A proline in a loop between two helices marks the site on the target, a DUF1993 domain-containing protein, where a nanobody (VHH) is modelled to bind. All structures here are computer-generated, and every outcome is predicted from them rather than measured.

Target sequence: MTISLYDLSVPTFLQTSRAIGNVLDRAVQYCGEAGANPDDFVEVRLFDDMAPFHFQIEALKNHSVWGLKTVKTGAFTPPPLVGPMPFSDLQAIVRQAIADLEALTPDEVNSWSGKDLEIDVFRPLDPANASTSKWGPQRLAFTPETYLLTYSLPNFYFHVVTAYNILRAQGMPIGKGDYEGTLRSKPA

Starting nanobody: EVQLVESGGGVVQPGGSLRLSCAASGFTISSSILYWYRQAAGIERELIASIFVRGISSYVDSVKGRFTISRDNSENTMYLQMNSLRAEDTGLYYCAALVYTPTSLNVESEKYWGQGTLVTVSS

Residues are numbered sequentially along each chain, not by an antibody scheme. The binder's CDR3 lies against that proline, target P173, and nearby R168, G171 and G175. CDR2 spans a second patch, with binder F52 touching target A34, A36, F41, Q170 and M172. Each mutant is built on the current lead, the best design up to that point.

## Mutant 1: S57→A

Binder S57, in CDR2, makes no steady contact with the target. Computed against the starting design, S57→A is about flat for binding. Alanine makes no contact either, which suggests that the interface has little use for the hydroxyl. The swap is not kept.

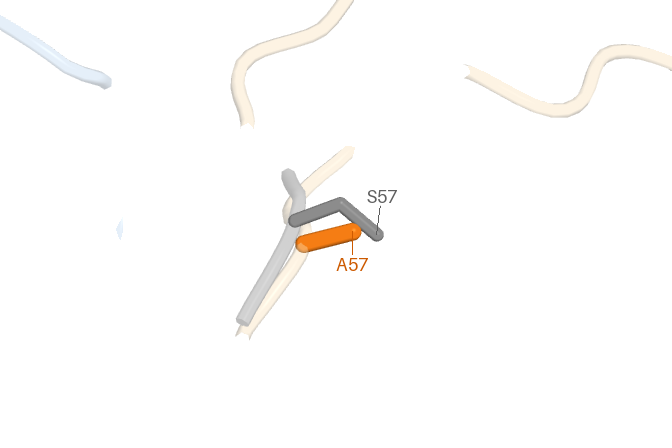
S57→A, with the old side chain gray and the new one orange; target residues, blue in close-ups, are too distant to be drawn here. Throughout, dashed lines are the polar contacts of just the one model drawn; the discussion ignores those that don't recur across predictions.

## Mutant 2: S31→T/L105→N/S109→A

Binder S31 in CDR1 grazes target G171, while L105 and S109 in CDR3 brush target K176 and P173, respectively. The prediction for these swaps is that binding is up, and the mutant becomes the current lead.

A109 settles against target P173, and N105 lightly meets target K176 and G177. T31 has no steady contact, and binder Y100 loses target M172. A methyl group plausibly suits the nonpolar proline ring better than a hydroxyl does, but no single swap can be credited.

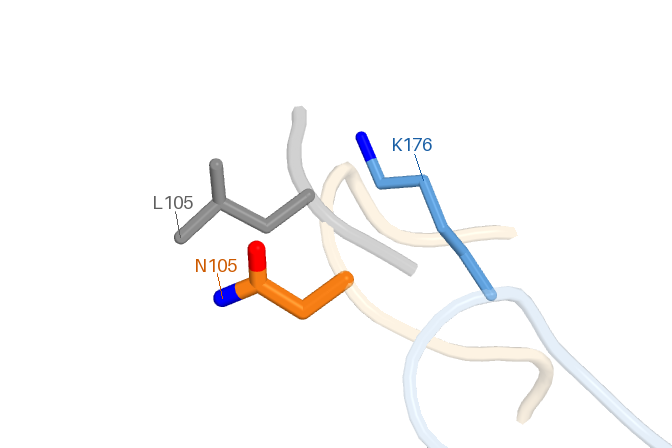
L105→N beside target K176.

## Mutant 3: E108→D

Binder E108 lies in CDR3 without a steady partner on the target. When E108→D is applied, predicted binding persists essentially unchanged. Aspartate keeps the charge on a shorter side chain and likewise finds no partner. E108 stays.

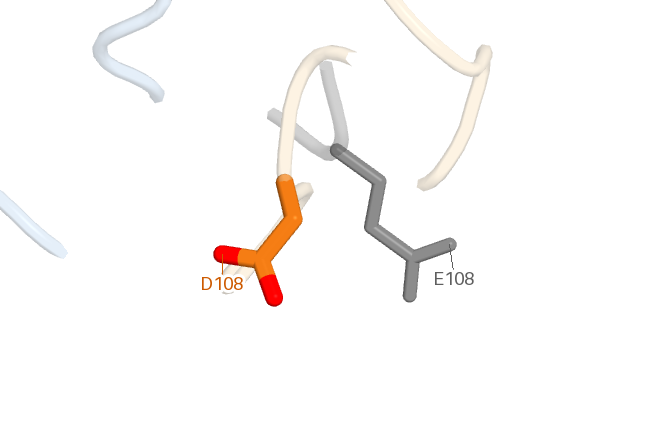
E108→D, with the old binder laid onto the new pose and no target residue near enough to draw.

## Mutant 4: Y35→N/Y100→F/V107→W

Binder Y35 in CDR1 rests on target A34. In CDR3, Y100 touches target R168, G171 and P173 and hydrogen-bonds to the G171 backbone, while V107 meets target I174. With these swaps, modelled binding gets far worse, and none is kept.

N35 no longer reaches A34, F100 keeps its neighbours but lacks the hydroxyl for the hydrogen bond, and W107 leaves I174 and only skims R168. New hydrogen bonds from binder R54 and S58 to target Q170 and G35 apparently do not compensate. Any of the swaps could be responsible.

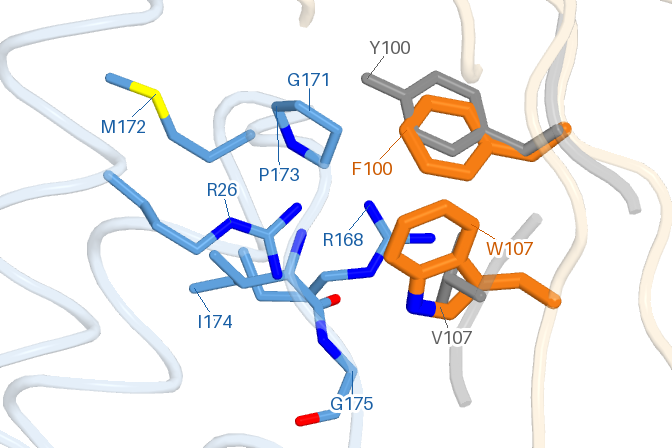
Y100→F/V107→W near target R168, G171, P173 and I174.

## Mutant 5: S58→D

Binder S58, in CDR2, sits against target A36. Carrying S58→D, the nanobody is predicted to be a far weaker binder than the current lead, so serine stays. Aspartate contacts target G35 as well as A36 and brings its negative charge near target D40. Crowding against this loop is a plausible cause, and repulsion may add to it.

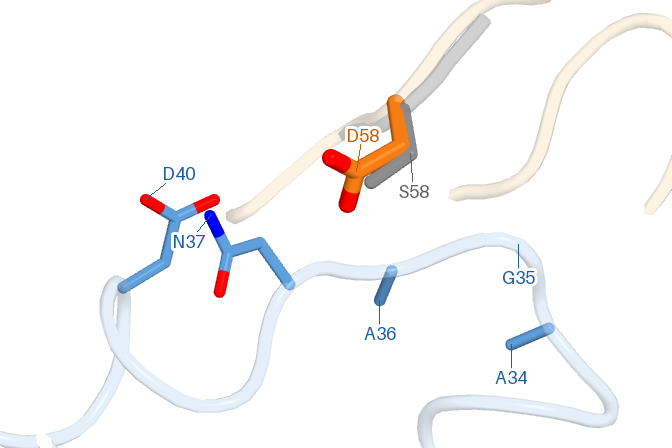
S58→D beside target G35, A36 and D40.

## Mutant 6: Y100→K

Binder Y100 lays its ring against target R168, G171 and P173 and hydrogen-bonds to the G171 backbone. Computed against the current lead, Y100→K is positive for binding and is carried forward.

Lysine retains the hydrogen bond and the contacts with R168 and P173. Its methylene chain can lie along a nonpolar surface while its amine donates to a carbonyl, which may let it stand in for tyrosine. However, it also puts a positive charge near that of R168, and the contacts do not explain the gain.

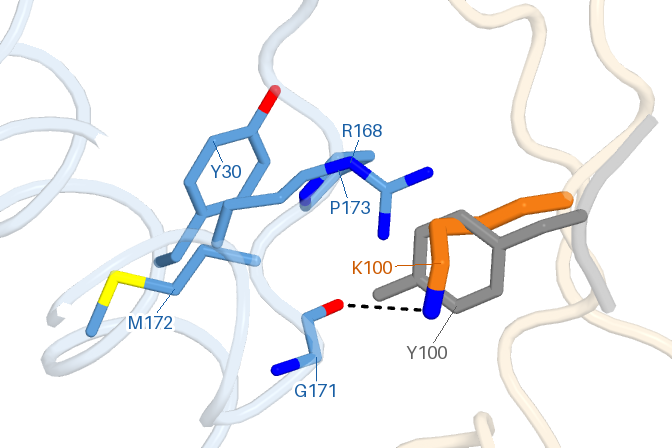
Y100→K among target R168, G171, M172 and P173.

## Mutant 7: E108→D

Binder E108, now sharing CDR3 with K100, still has no steady target contact. The call for E108→D in this setting is that predicted binding is flat. Aspartate again stays clear of the target, so the length of this acidic side chain seems unimportant. The current lead is unchanged.

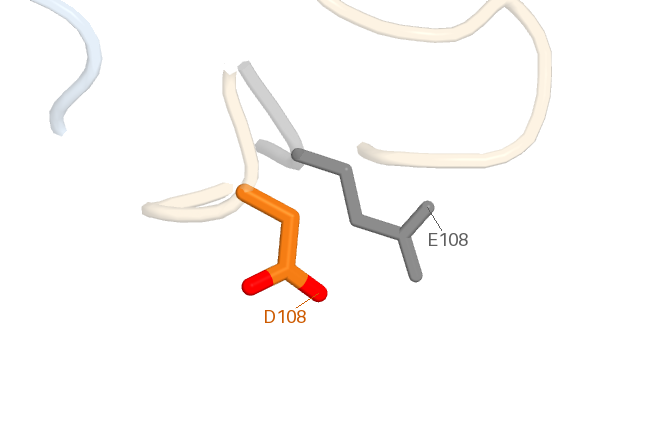
E108→D, with no target residue close enough to show.

## Mutant 8: R54→L

Binder R54, in CDR2, lies along target A169 and Q170 and hydrogen-bonds to the backbone of target L46. When R54→L is applied, binding is expected to weaken, so arginine stays. Leucine touches only Q170. The likely reason is that a shorter, nonpolar side chain covers less of this helix end and offers no hydrogen bond.

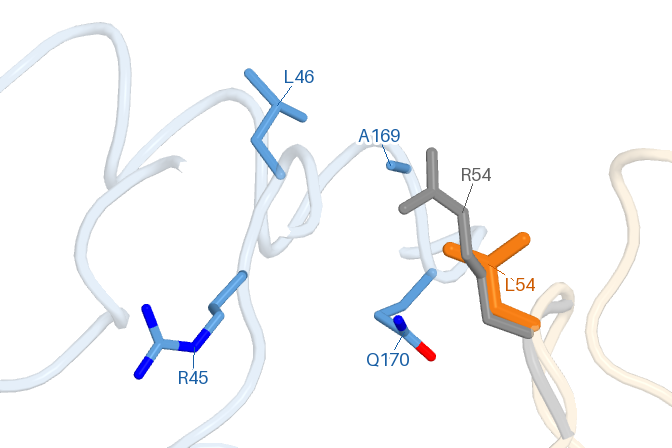
R54→L with target R45, L46, A169 and Q170.

## Mutant 9: S58→Q

This swap replaces binder S58, which contacts target A36, with a longer, neutral side chain. With S58→Q, predicted binding gets far worse, and serine is retained. Glutamine meets target G35 and A36, just as aspartate does. Since neutral and acidic replacements both fare badly, limited room is a better inference than charge alone.

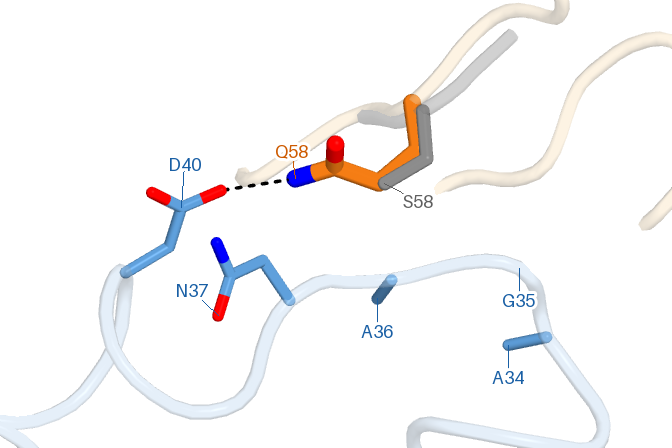
S58→Q beside target G35, A36, N37 and D40.

## Mutant 10: F52→S

Binder F52, in CDR2, bridges two stretches of the target, touching A34, A36 and F41 in one and Q170 and M172 in the other. Carrying F52→S, the nanobody is predicted to bind far more weakly than the current lead, and the swap is dropped.

The mutant cannot be placed reliably on the target, so its contacts are unknown. A small polar residue probably cannot fill the largely nonpolar space that the ring occupies.

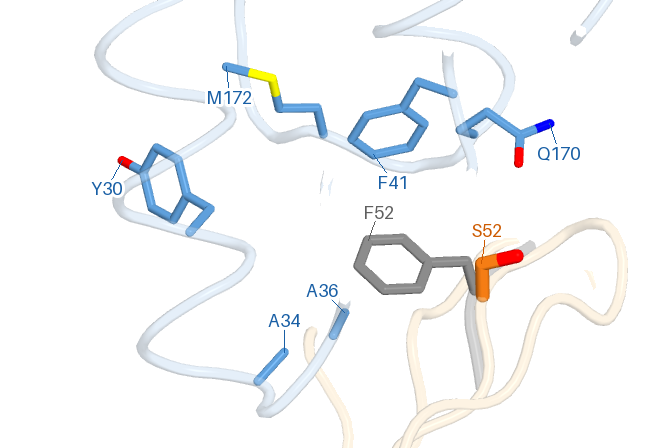
F52→S with target A34, A36, F41, Q170 and M172.

## Mutant 11: I33→M/K100→H/V107→L

Binder I33 in CDR1 touches target G171. K100 contacts target R168 and P173 and bonds to the G171 backbone, and V107 rests on target P173 and I174. Computed against the current lead, the combination is strongly negative for binding and is set aside.

M33 still meets G171, and H100 keeps the hydrogen bond and P173 but loses R168. L107 moves to R168, and a backbone hydrogen bond between binder N105 and target G177 disappears. CDR3 may be seated less well, though the swaps cannot be separated.

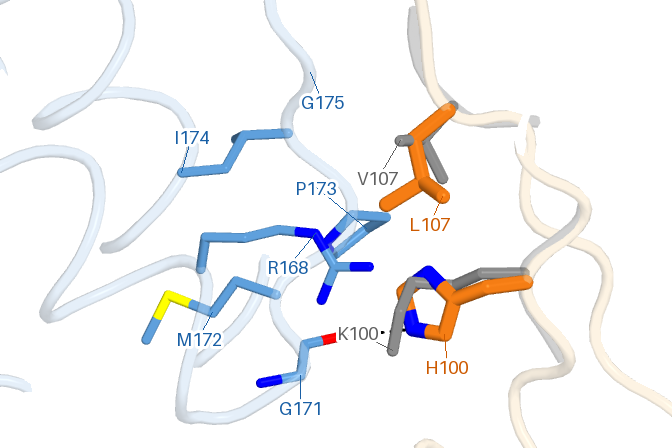
K100→H/V107→L near target R168, G171, P173 and I174.

## Mutant 12: T101→Y

Binder T101, in CDR3, has no steady contact with the target. For T101→Y, predicted binding is up, and the mutant becomes the current lead. Tyrosine makes no steady contact either, but binder N106 gains a hydrogen bond to target D178. The effect may therefore be indirect, through the shape of the CDR3 loop.

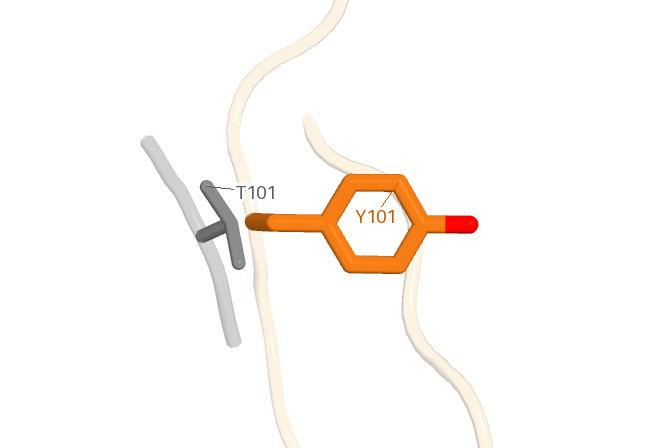
T101→Y, with no target residue within drawing range.

## Mutant 13: R54→L/K100→I/N106→F

Binder R54 now touches only target A169 and Q170. K100 contacts target R168 and P173 and bonds to G171, while N106 lies on target G175 and bonds to D178. When these swaps are applied, binding is expected to weaken, and they are not kept.

L54 retains only Q170, I100 touches R168, G171 and P173 without the hydrogen bond, and F106 has no steady contact. Losing polar bonds is a plausible cost, but R54→L is unfavourable alone, so the share of the other swaps is uncertain.

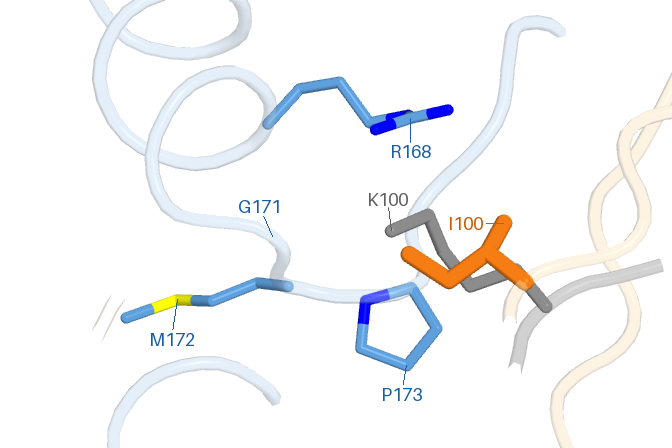
K100→I among target R168, G171, M172 and P173.

## Mutant 14: T28→S

Binder T28, in CDR1, does not steadily engage the target. Carrying T28→S, the nanobody is predicted to bind about as well as the current lead. Serine is equally uninvolved, so the lost methyl group probably matters little. T28 stays.

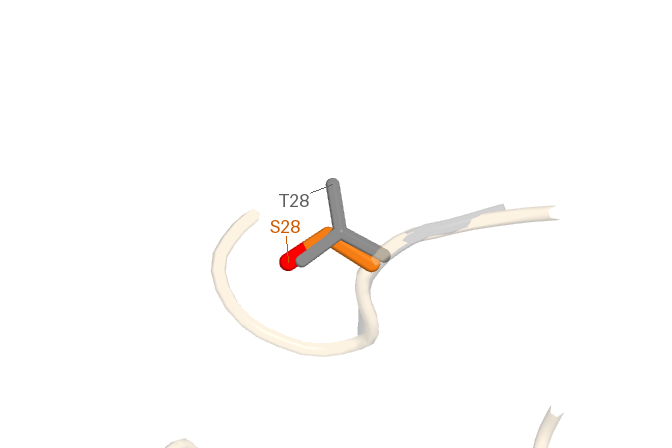
T28→S, with no target residue near enough to appear.

## Mutant 15: T31→S/K100→Y/A109→S

These swaps restore starting residues. Binder T31 grazes target G171, K100 bonds to G171 and contacts target R168 and P173, and A109 sits against P173. Computed against the current lead, the set is strongly negative for binding and is not adopted.

S31 still grazes G171. Y100 keeps the hydrogen bond and touches target G171, M172 and P173 but not R168, S109 only brushes P173, and binder N106 loses its bond to target D178. This agrees with the earlier preference for lysine at 100, without isolating any swap.

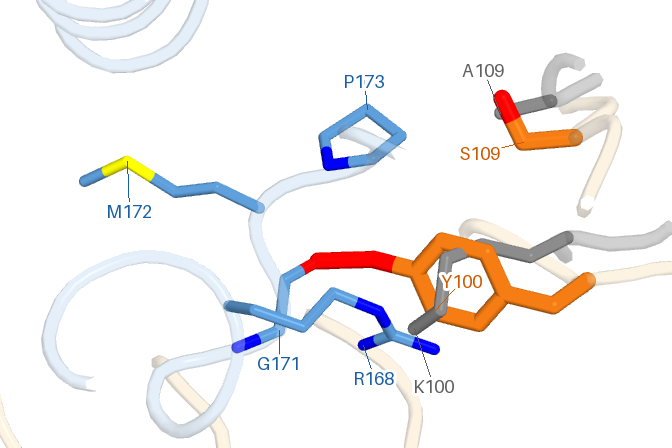
K100→Y/A109→S with target R168, G171, M172 and P173.

## The resulting design

The best design is mutant 12, which carries S31→T/Y100→K/T101→Y/L105→N/S109→A and is predicted to bind far better than the start, with a confidently modelled interface.

Final nanobody: EVQLVESGGGVVQPGGSLRLSCAASGFTISTSILYWYRQAAGIERELIASIFVRGISSYVDSVKGRFTISRDNSENTMYLQMNSLRAEDTGLYYCAALVKYPTSNNVEAEKYWGQGTLVTVSS

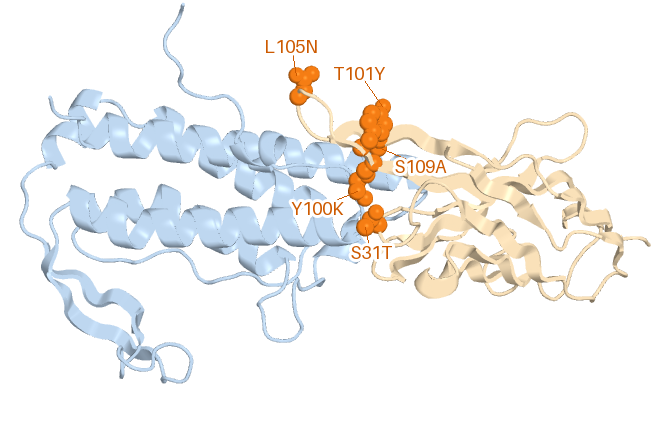
The whole final complex, with the target pale blue, the binder pale orange and side chains that differ from the start as orange spheres.

The predictions favour a binder that combines close nonpolar contact with hydrogen bonds to the target's backbone. In CDR2, that means the aromatic ring of F52, a long arginine at 54 and a small serine at 58. Binder S50 and V53 bond to the backbone of target A34 and Q170, though neither is varied here.

In CDR3, the predictions favour lysine at 100, bonded to target G171, and tyrosine at 101, which may help N106 reach target D178. Compact V107 and A109 against target P173, and polar N106, also appear suitable, on evidence from combined swaps only.

Conservative swaps at binder positions 28, 57 and 108 make little predicted difference. The changes to avoid are serine at 52, larger side chains at 58, leucine at 54 and, less certainly, extra bulk at 107 or loss of hydrogen bonding at 100 and 106.